# Design review of a minibinder against desulfoferrodoxin

A tryptophan, grouped with a tyrosine and several aliphatic side chains on neighbouring β-strands, is the most distinctive residue of this site on desulfoferrodoxin from Bacillota. Polar and charged loops border the strands.

Target sequence: MKIYESANKKLLLALTTESVEGIQEIKANDTEAAVEKHIPEVTVENGKVHAIVGSTVHPMMEAHFIQWIALETDKGVQIRYLHPEMSPEATFVLSDGETPKAVYEFCNLHGVWKKEL

Starting minibinder, 70 residues: QRPTIITVISEDHPLRIIEIAPEFALERIDVDEEALRLTLTLRVRDSGERVTALVDLTAPGITRISDLRR

Co-folded model of the target and the binder:
């Protein structure tokens, strides 16, 4: 899955296919910032995917927070929007036969980060 | 063949999903952030014909792009 942003950063697009023209890709794990606070820590157990950002818990303040966590599977994308003062974590439920592929998160200051599963 | 899925993520707007049928190759996306509109440039894989689809992002849900040749 590739993440793209609009010119004034008002929209993000998540695509399940090849590169496209006309819009700028945000490469995951490509921003200079603390890796231990941004790469999701992911556990898959009993048909659930639990993610927390990251191995050291990321700040959740109005000026600096994780805006969402997303799960890519073989069947699509599940997303949890987050707000300041929440814990930067999410739990996703897999349907029968659904295979998790990666967990993404978006930091409002430090971009997109992922853990491949 | 699998469809192309575009998930549109915005803090201020409902989640929007665009499903593009596998007979099309998505080549280009142009975003109008003010109008909340995408212009998709698609190529029909079998013929090479180029077609354009407009997607209105102001309403939530799934838009399916499958019948651009009717």
């Amino acid at each position: 899955m590739k993440i793209y942003e609009s010119a004034n950063k008002k929209l993000l697009l998540a695509l399940t296919t090849e590169s496209v023209e006309g819009i700028q890709e945000i490469k995951a794990n490509d921003t200079e910032a603390a890796v231990e606070k941004h790469i999701p820590e992911v556990t898959v157990e009993n048909g659930k995917v639990h993610a927390i950002v990251g191995s050291t818990v990321h700040p959740m303040m109005e000026a600096h927070f994780i805006q969402w966590i997303a799960l890519e599977t073989d069947k699509g994308v599940q997303i949890r929007y987050l707000h300041p003062e929440m814990s930067p974590e999410a739990t996703f439920v897999l349907s029968d036969g659904e295979t998790p592929k990666a967990v993404y998160e978006f930091c409002n200051l430090h971009g997109v980060w992922k853990k491949e599963l | 063949q699998r469809p192309t899925i575009i998930t549109v993520i915005s803090e201020d707007h409902p989640l929007r999903i665009i499903e593009i049928a596998p007979e099309f190759a998505l080549e280009r996306i142009d975003v109008d952030e003010e109008a909340l509109r995408l212009t998709l440039t698609l190529r029909v894989r079998d013929s090479g014909e180029r077609v354009t689809a407009l997607v209105d992002l102001t309403a939530p849900g799934i838009t399916r792009i499958s019948d651009l040749r009717r």

At the start, the binder's first strand makes backbone hydrogen bonds with target Leu12, Ala14 and Thr16, placing binder Ile9 against target Trp68. Its third strand pairs with target Glu21, and the acidic loop that follows meets the target loop from Ser6 to Lys10.

All structures and binding outcomes here are computational estimates, and none has been measured. Mutations are always in the binder, and each mutant is built on and compared with the working design, the best one so far.

1. I6V+I9W+E33D+E34D is expected to be a stronger binder and becomes the working design. Trp9 keeps the isoleucine's contacts with target Leu12, Trp68, Ile79 and Tyr81, and its broad ring also reaches Leu13 and Ala14. Val6 still touches target Leu15 but leaves Leu13. The shorter Asp33 loses the hydrogen bonds to the target loop's backbone, while Asp34 retains the salt bridge to target Lys10. Wider hydrophobic coverage by Trp9 is a plausible source of the gain, although no mutation is isolated.

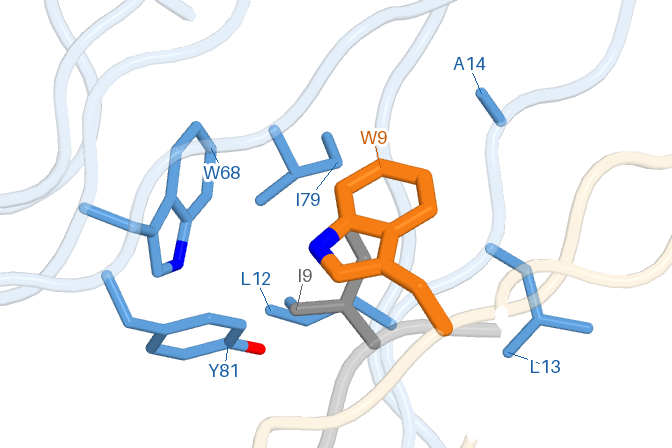
I9W beside target Leu12, Leu13, Ala14, Trp68, Ile79 and Tyr81, with the old side chain gray, the new one orange and target residues blue. In every panel, a dashed line is a polar contact in that particular model; the description keeps to bonds found in a majority of the models.

2. L15Y+D33W is predicted to destabilize the complex and is dropped. Trp33 lies against target Glu5 and Lys10 but gives up the aspartate's hydrogen bonds to Ser6 and Asn8. Binder Tyr15 finds no lasting contact where leucine grazed target Val77 and Ile79. The binder also shifts, with its Ile5 pairing with target Leu15 instead of Thr16. A bulky ring may be a poor substitute for a carboxylate at this polar loop.

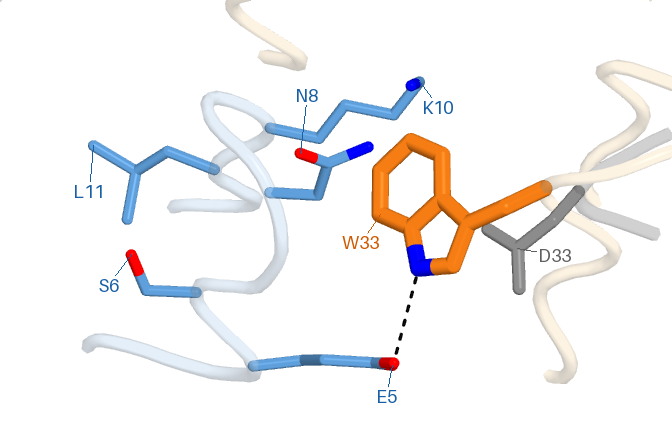
D33W with target Glu5, Ser6, Asn8, Lys10 and Leu11.

3. I5T leaves predicted binding about the same, so the working design stands. Threonine loses the isoleucine's packing against target Thr16 but preserves the backbone hydrogen bonds to it. This suggests that the main chain does most of the work here, and both β-branched residues suit a strand.

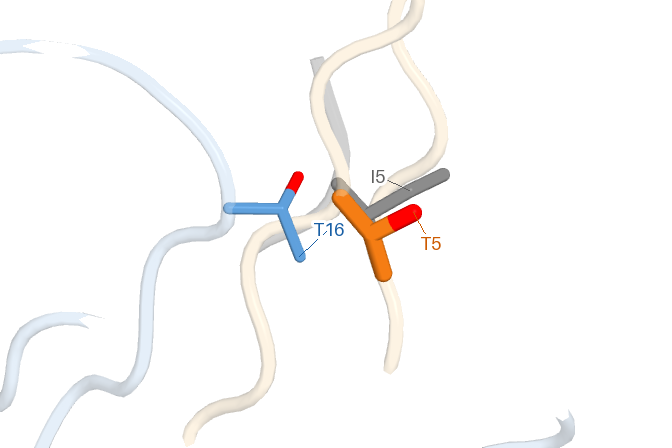
I5T next to target Thr16.

4. With V8Y+V31A, predicted binding is weaker, and neither mutation is kept. Val8 sat against target Leu11 and Leu13, whereas Tyr8 meets Lys10 and Leu12 in a shifted pose. Ala31 only brushes target Ser6, where valine made firm contact. Binder Ile5 again trades target Thr16 for Leu15. The tyrosine may be too large for the original strand alignment, though the smaller residue at 31 could also contribute.

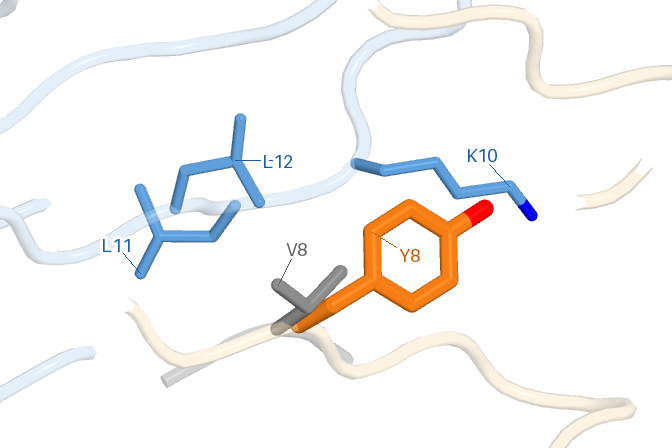
V8Y with target Lys10, Leu11 and Leu12, the old binder superimposed on the new pose.

5. W9G+E11D+L15V+I29L is expected to be a weaker binder and is set aside. Gly9 maintains the backbone pairing with target Leu12 but has no side chain to cover the patch around Trp68. Asp11 loses the hydrogen bonds to target Tyr81 and His83, and binder Val15 makes no persistent contact. Leu29 holds target Leu13 and Ile23 but releases Leu15 and Val20. Reduced hydrophobic burial is a likely cost, but it cannot be separated from the polar losses.

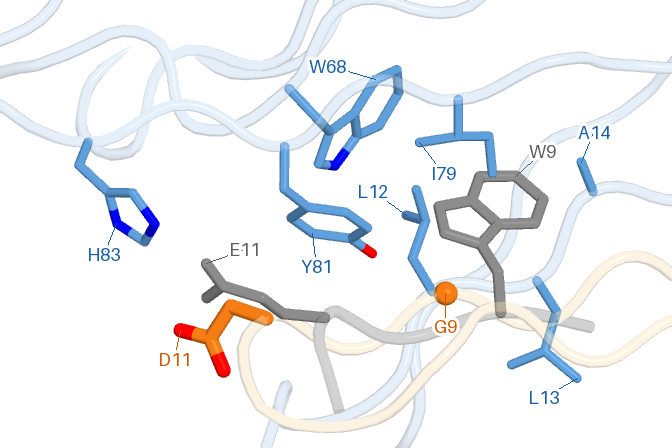
W9G+E11D with target Leu12, Leu13, Ala14, Trp68, Ile79, Tyr81 and His83.

6. Q1G+T4N+I5T+S10N is predicted to stabilize the complex, and all four mutations carry forward. Thr5 adds a side-chain hydrogen bond to target Thr16, and Asn10 settles against target Leu11, which serine only skimmed. Asn4 touches target Thr17 as threonine did, and binder position 1 remains unengaged. Since I5T alone made little difference, the gain probably depends on the other mutations or on their combination with it.

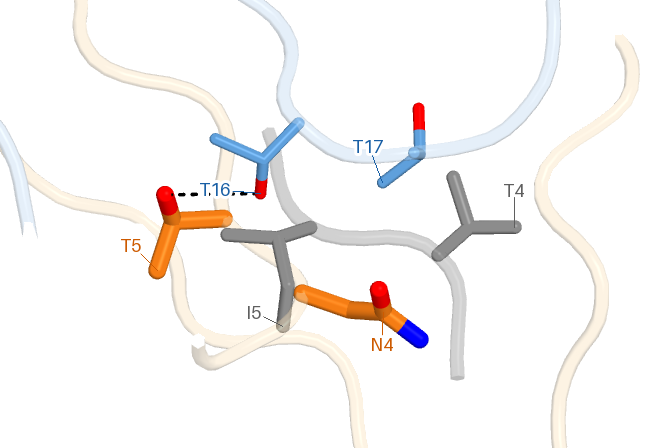
T4N+I5T alongside target Thr16 and Thr17.

7. R2F has no appreciable effect on predicted binding and is not adopted. Arg2 formed a salt bridge with target Glu72 but also sat near the positive charge of target Lys101. Phe2 has neither interaction and only grazes target Thr16 and Asp74. Losing an attraction and a repulsion together may roughly cancel out.

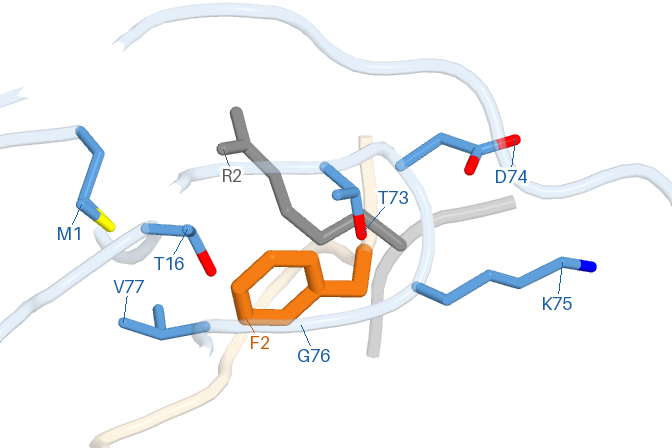
R2F near target Met1, Thr16 and the stretch from Thr73 to Val77.

8. L15P gives stronger predicted binding and joins the working design. Proline rests on target Ile79 just as leucine did, so the local contacts do not explain the gain. Farther away, binder Gly1 gains backbone hydrogen bonds to target Glu72 and Thr73, and binder Arg2 to target Thr16, while binder Ile29 and Asp33 lose some packing. Proline may restrict its loop in a way that helps seat the N-terminal segment.

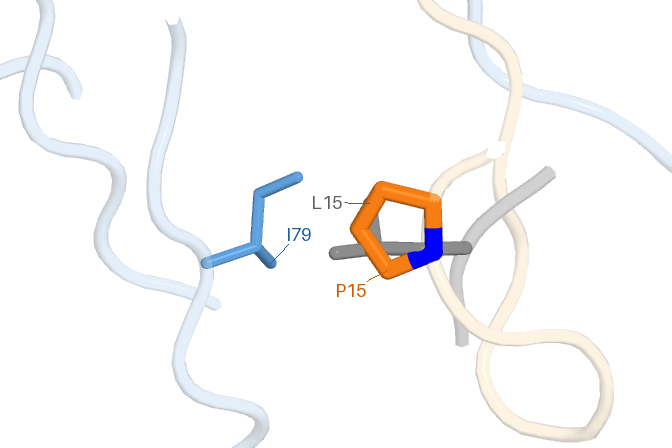
L15P against target Ile79.

9. N4G+E11N+P15D+I29R is expected to be a much weaker binder and is discarded. The mutant cannot be placed reliably on the target, so only the old contacts offer clues. Charged residues replace Pro15, which touched target Ile79, and Ile29, which touched target Leu13 and Ile23. Burying charge on these nonpolar surfaces would probably be costly. The other mutations replace residues that hydrogen-bonded to target Thr16, Tyr81 and His83.

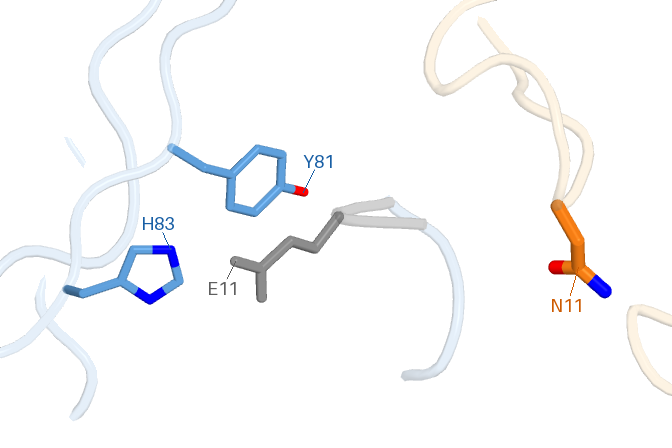
E11N with target Tyr81 and His83, the mutant superimposed on the earlier design's pose.

10. For G1A+R28Q, predicted binding is essentially unchanged, and the working design stays. Ala1 makes the same backbone hydrogen bonds to target Glu72 and Thr73, so a methyl group appears to fit. Gln28 still lies against target Glu21 without the arginine's salt bridge, which suggests that this charge pair contributes little.

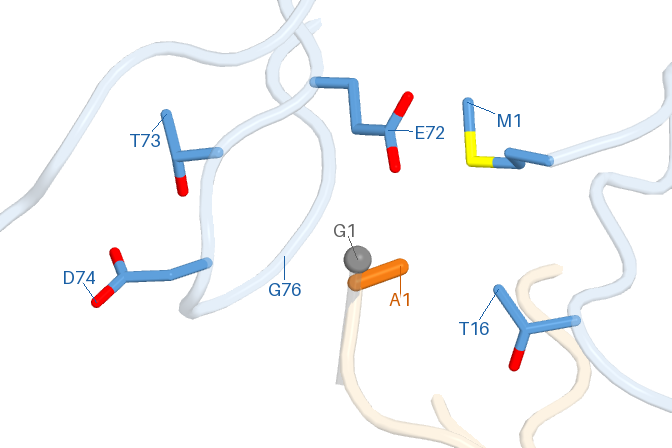
G1A with target Met1, Thr16, Glu72, Thr73, Asp74 and Gly76.

11. V6L is predicted to destabilize the complex severely, so valine stays. Leu6 touches both target Leu13 and Leu15, yet binder Gly1 loses its hydrogen bonds to target Glu72 and Thr73, as does binder Asn4 to target Thr16. The starting isoleucine reached the same leucines, so shape may matter more than size. Leucine lacks the β-branch of valine and isoleucine, and fitting it in may unseat the beginning of the strand.

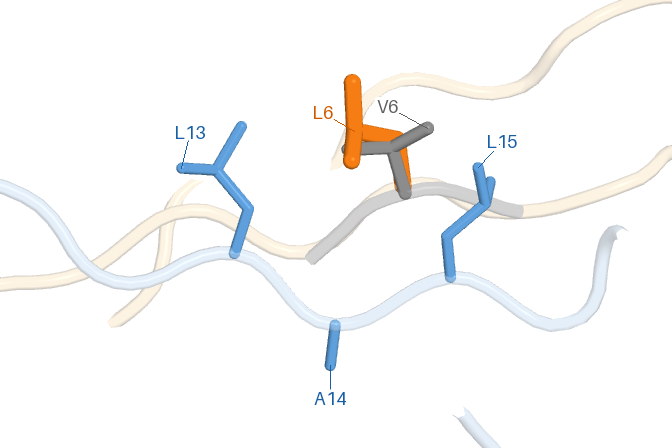
V6L beside target Leu13, Ala14 and Leu15.

12. With I29F, predicted binding is far weaker, and isoleucine is retained. The ring adds target Leu15 and Val20 to the existing contacts with Leu13 and Ile23, but this position's backbone pairing with target Glu21 disappears. Binder Gly1, Asn4 and Thr5 also lose hydrogen bonds. The larger side chain seems to gain packing at the expense of a close backbone fit.

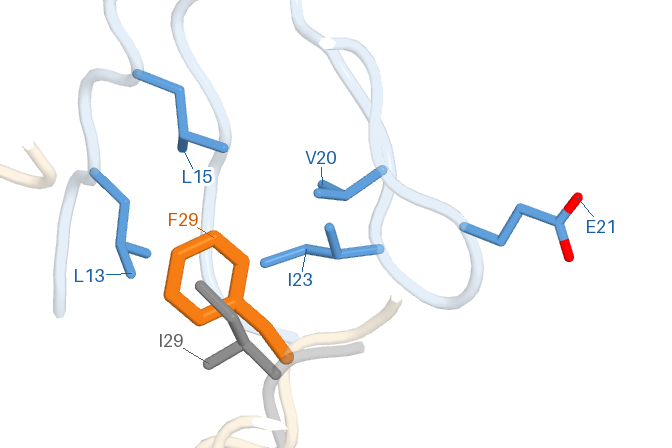
I29F among target Leu13, Leu15, Val20, Glu21 and Ile23.

13. G1M+E11D+E23D+A35G is expected to be a far weaker binder and goes no further. Met1 loses the hold on target Glu72 and Thr73, and the shorter Asp11 leaves target Tyr81 and His83. Binder position 23 stays off the interface, and Gly35 makes only glancing contact. Hydrogen bonds from binder Arg2, Asn4 and Asn10 vanish too. The contacts point to positions 1 and 11 as the likelier causes, without separating them.

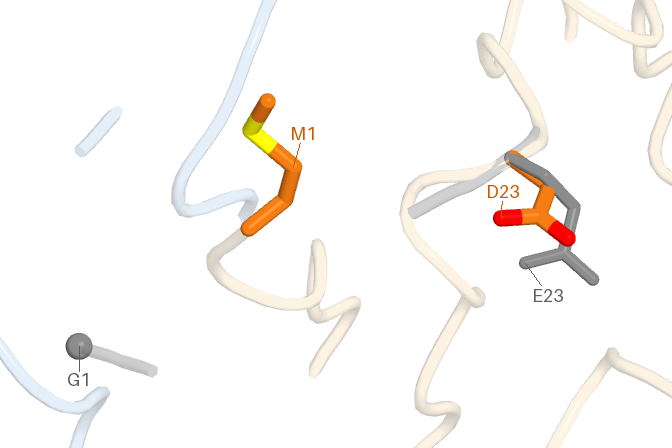
G1M+E23D, the old binder superimposed on the new pose, with no target residue near enough to draw.

14. G1H+T7L+W9N+N10I makes predicted binding much weaker and is rejected. Leu7 touches target Ile79 but no longer pairs with Ala14. Asn9 hydrogen-bonds to target Trp68 and meets Phe106, giving up the tryptophan's broad packing and its backbone pairing with target Leu12. His1 disengages, Ile10 loses the hydrogen bond to target Lys10, and binder Thr5 stops pairing with target Thr16. This loss of pairing along the first strand probably explains the large drop.

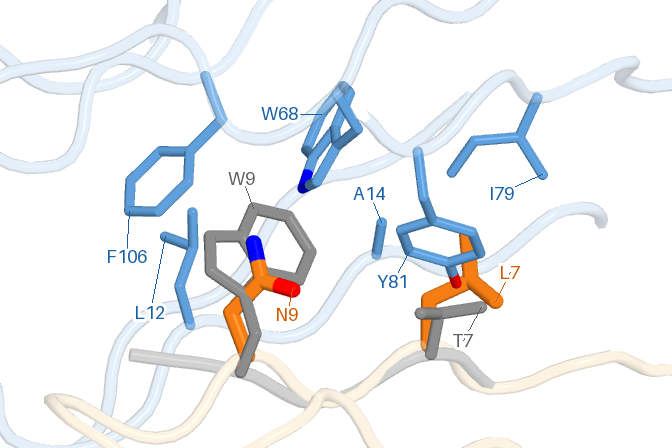
T7L+W9N with target Leu12, Ala14, Trp68, Ile79, Tyr81 and Phe106, the old binder superimposed on the new pose.

15. R2P+T5N+E27I+I29Y is predicted to destabilize the complex greatly and is not kept. No trustworthy bound arrangement emerges. In the working design, Arg2 and Thr5 hydrogen-bond to target Thr16, while Glu27 and Ile29 pair with target Glu21, so both pairing regions are altered at once. Tyr29 may crowd the interface as phenylalanine seems to, and Asn5 is less suited to a strand than threonine, but their individual effects are unknown.

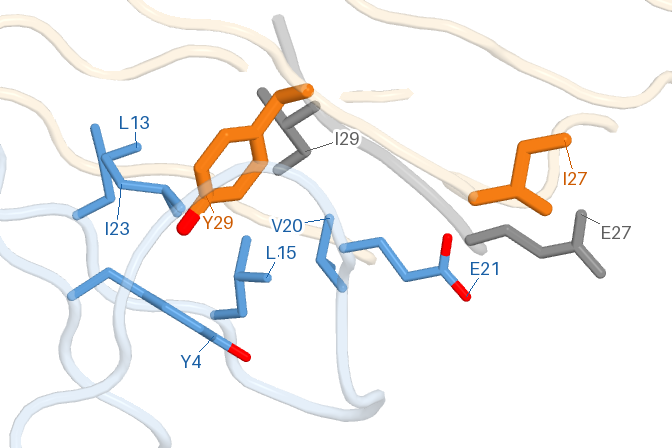
E27I+I29Y with target Tyr4, Leu13, Leu15, Val20, Glu21 and Ile23.

16. I17L+D33E is expected to be a stronger binder and becomes the working design. Asp33 hydrogen-bonded to target Asn8 and touched Lys10. The longer glutamate, a return to the starting residue, also hydrogen-bonds to target Ser6 and the backbone of Asn8, Lys9 and Lys10. Its extra methylene probably lets the carboxylate reach the loop's amide groups. Binder position 17 has no lasting target contact with either side chain, though an effect through the fold remains possible.

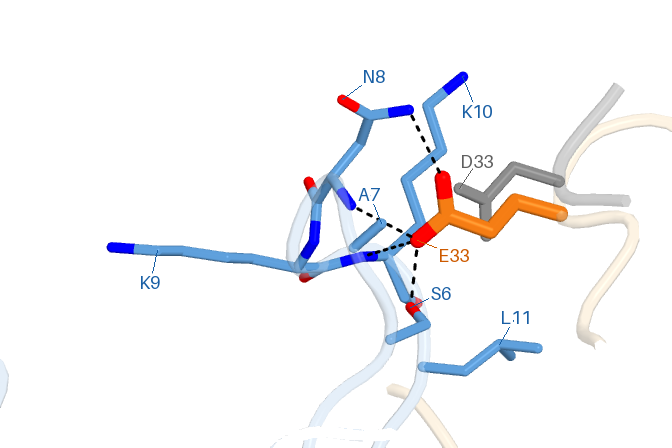
D33E with the target segment from Ser6 to Leu11.

Mutant 16 is the best design overall, with a confidently modelled interface and far stronger predicted binding than the start. It differs from the start by Q1G+T4N+I5T+I6V+I9W+S10N+L15P+I17L+E34D.

Final sequence: GRPNTVTVWNEDHPPRLIEIAPEFALERIDVDEDALRLTLTLRVRDSGERVTALVDLTAPGITRISDLRR

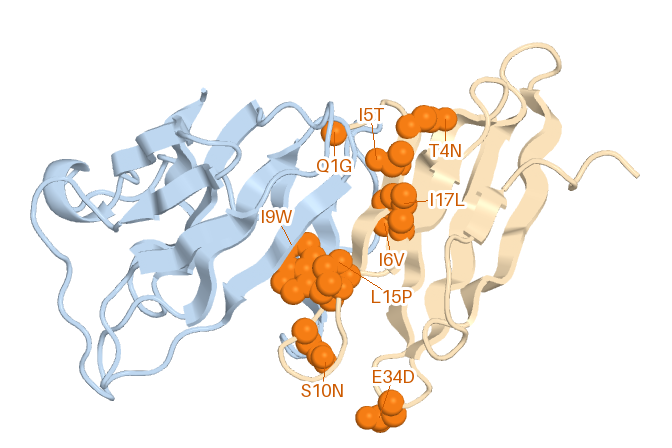
The final complex, with the target pale blue, the binder pale orange and side chains that differ from the start as orange spheres.

The predictions favor a binder that preserves backbone pairing, from its positions 5, 7 and 9 to target Thr16, Ala14 and Leu12, and from positions 27 and 29 to target Glu21. Compact β-branched side chains suit this arrangement: threonine or isoleucine at 5, threonine at 7, valine at 6 and 8, and isoleucine at 29. Bulk appears welcome at position 9, where tryptophan covers target Trp68, Ile79 and Tyr81, although it is never tested alone.

Around that core, the predictions favor proline at binder position 15 and, on the evidence of combined mutations, glycine or alanine at 1, glutamate at 11 near target Tyr81, and glutamate at 33 against the target's Ser6 to Lys10 loop. An acidic residue at 34 pairs with target Lys10, while the salt bridges from positions 2 and 28 appear dispensable. The clearest things to avoid are leucine at 6 and phenylalanine at 29, which add hydrophobic contact yet lose backbone hydrogen bonds and sharply weaken predicted binding. Large rings at 8 or 33, glycine or asparagine at 9, and charge at 15 or 29 also look unfavorable, though each appears only alongside other mutations.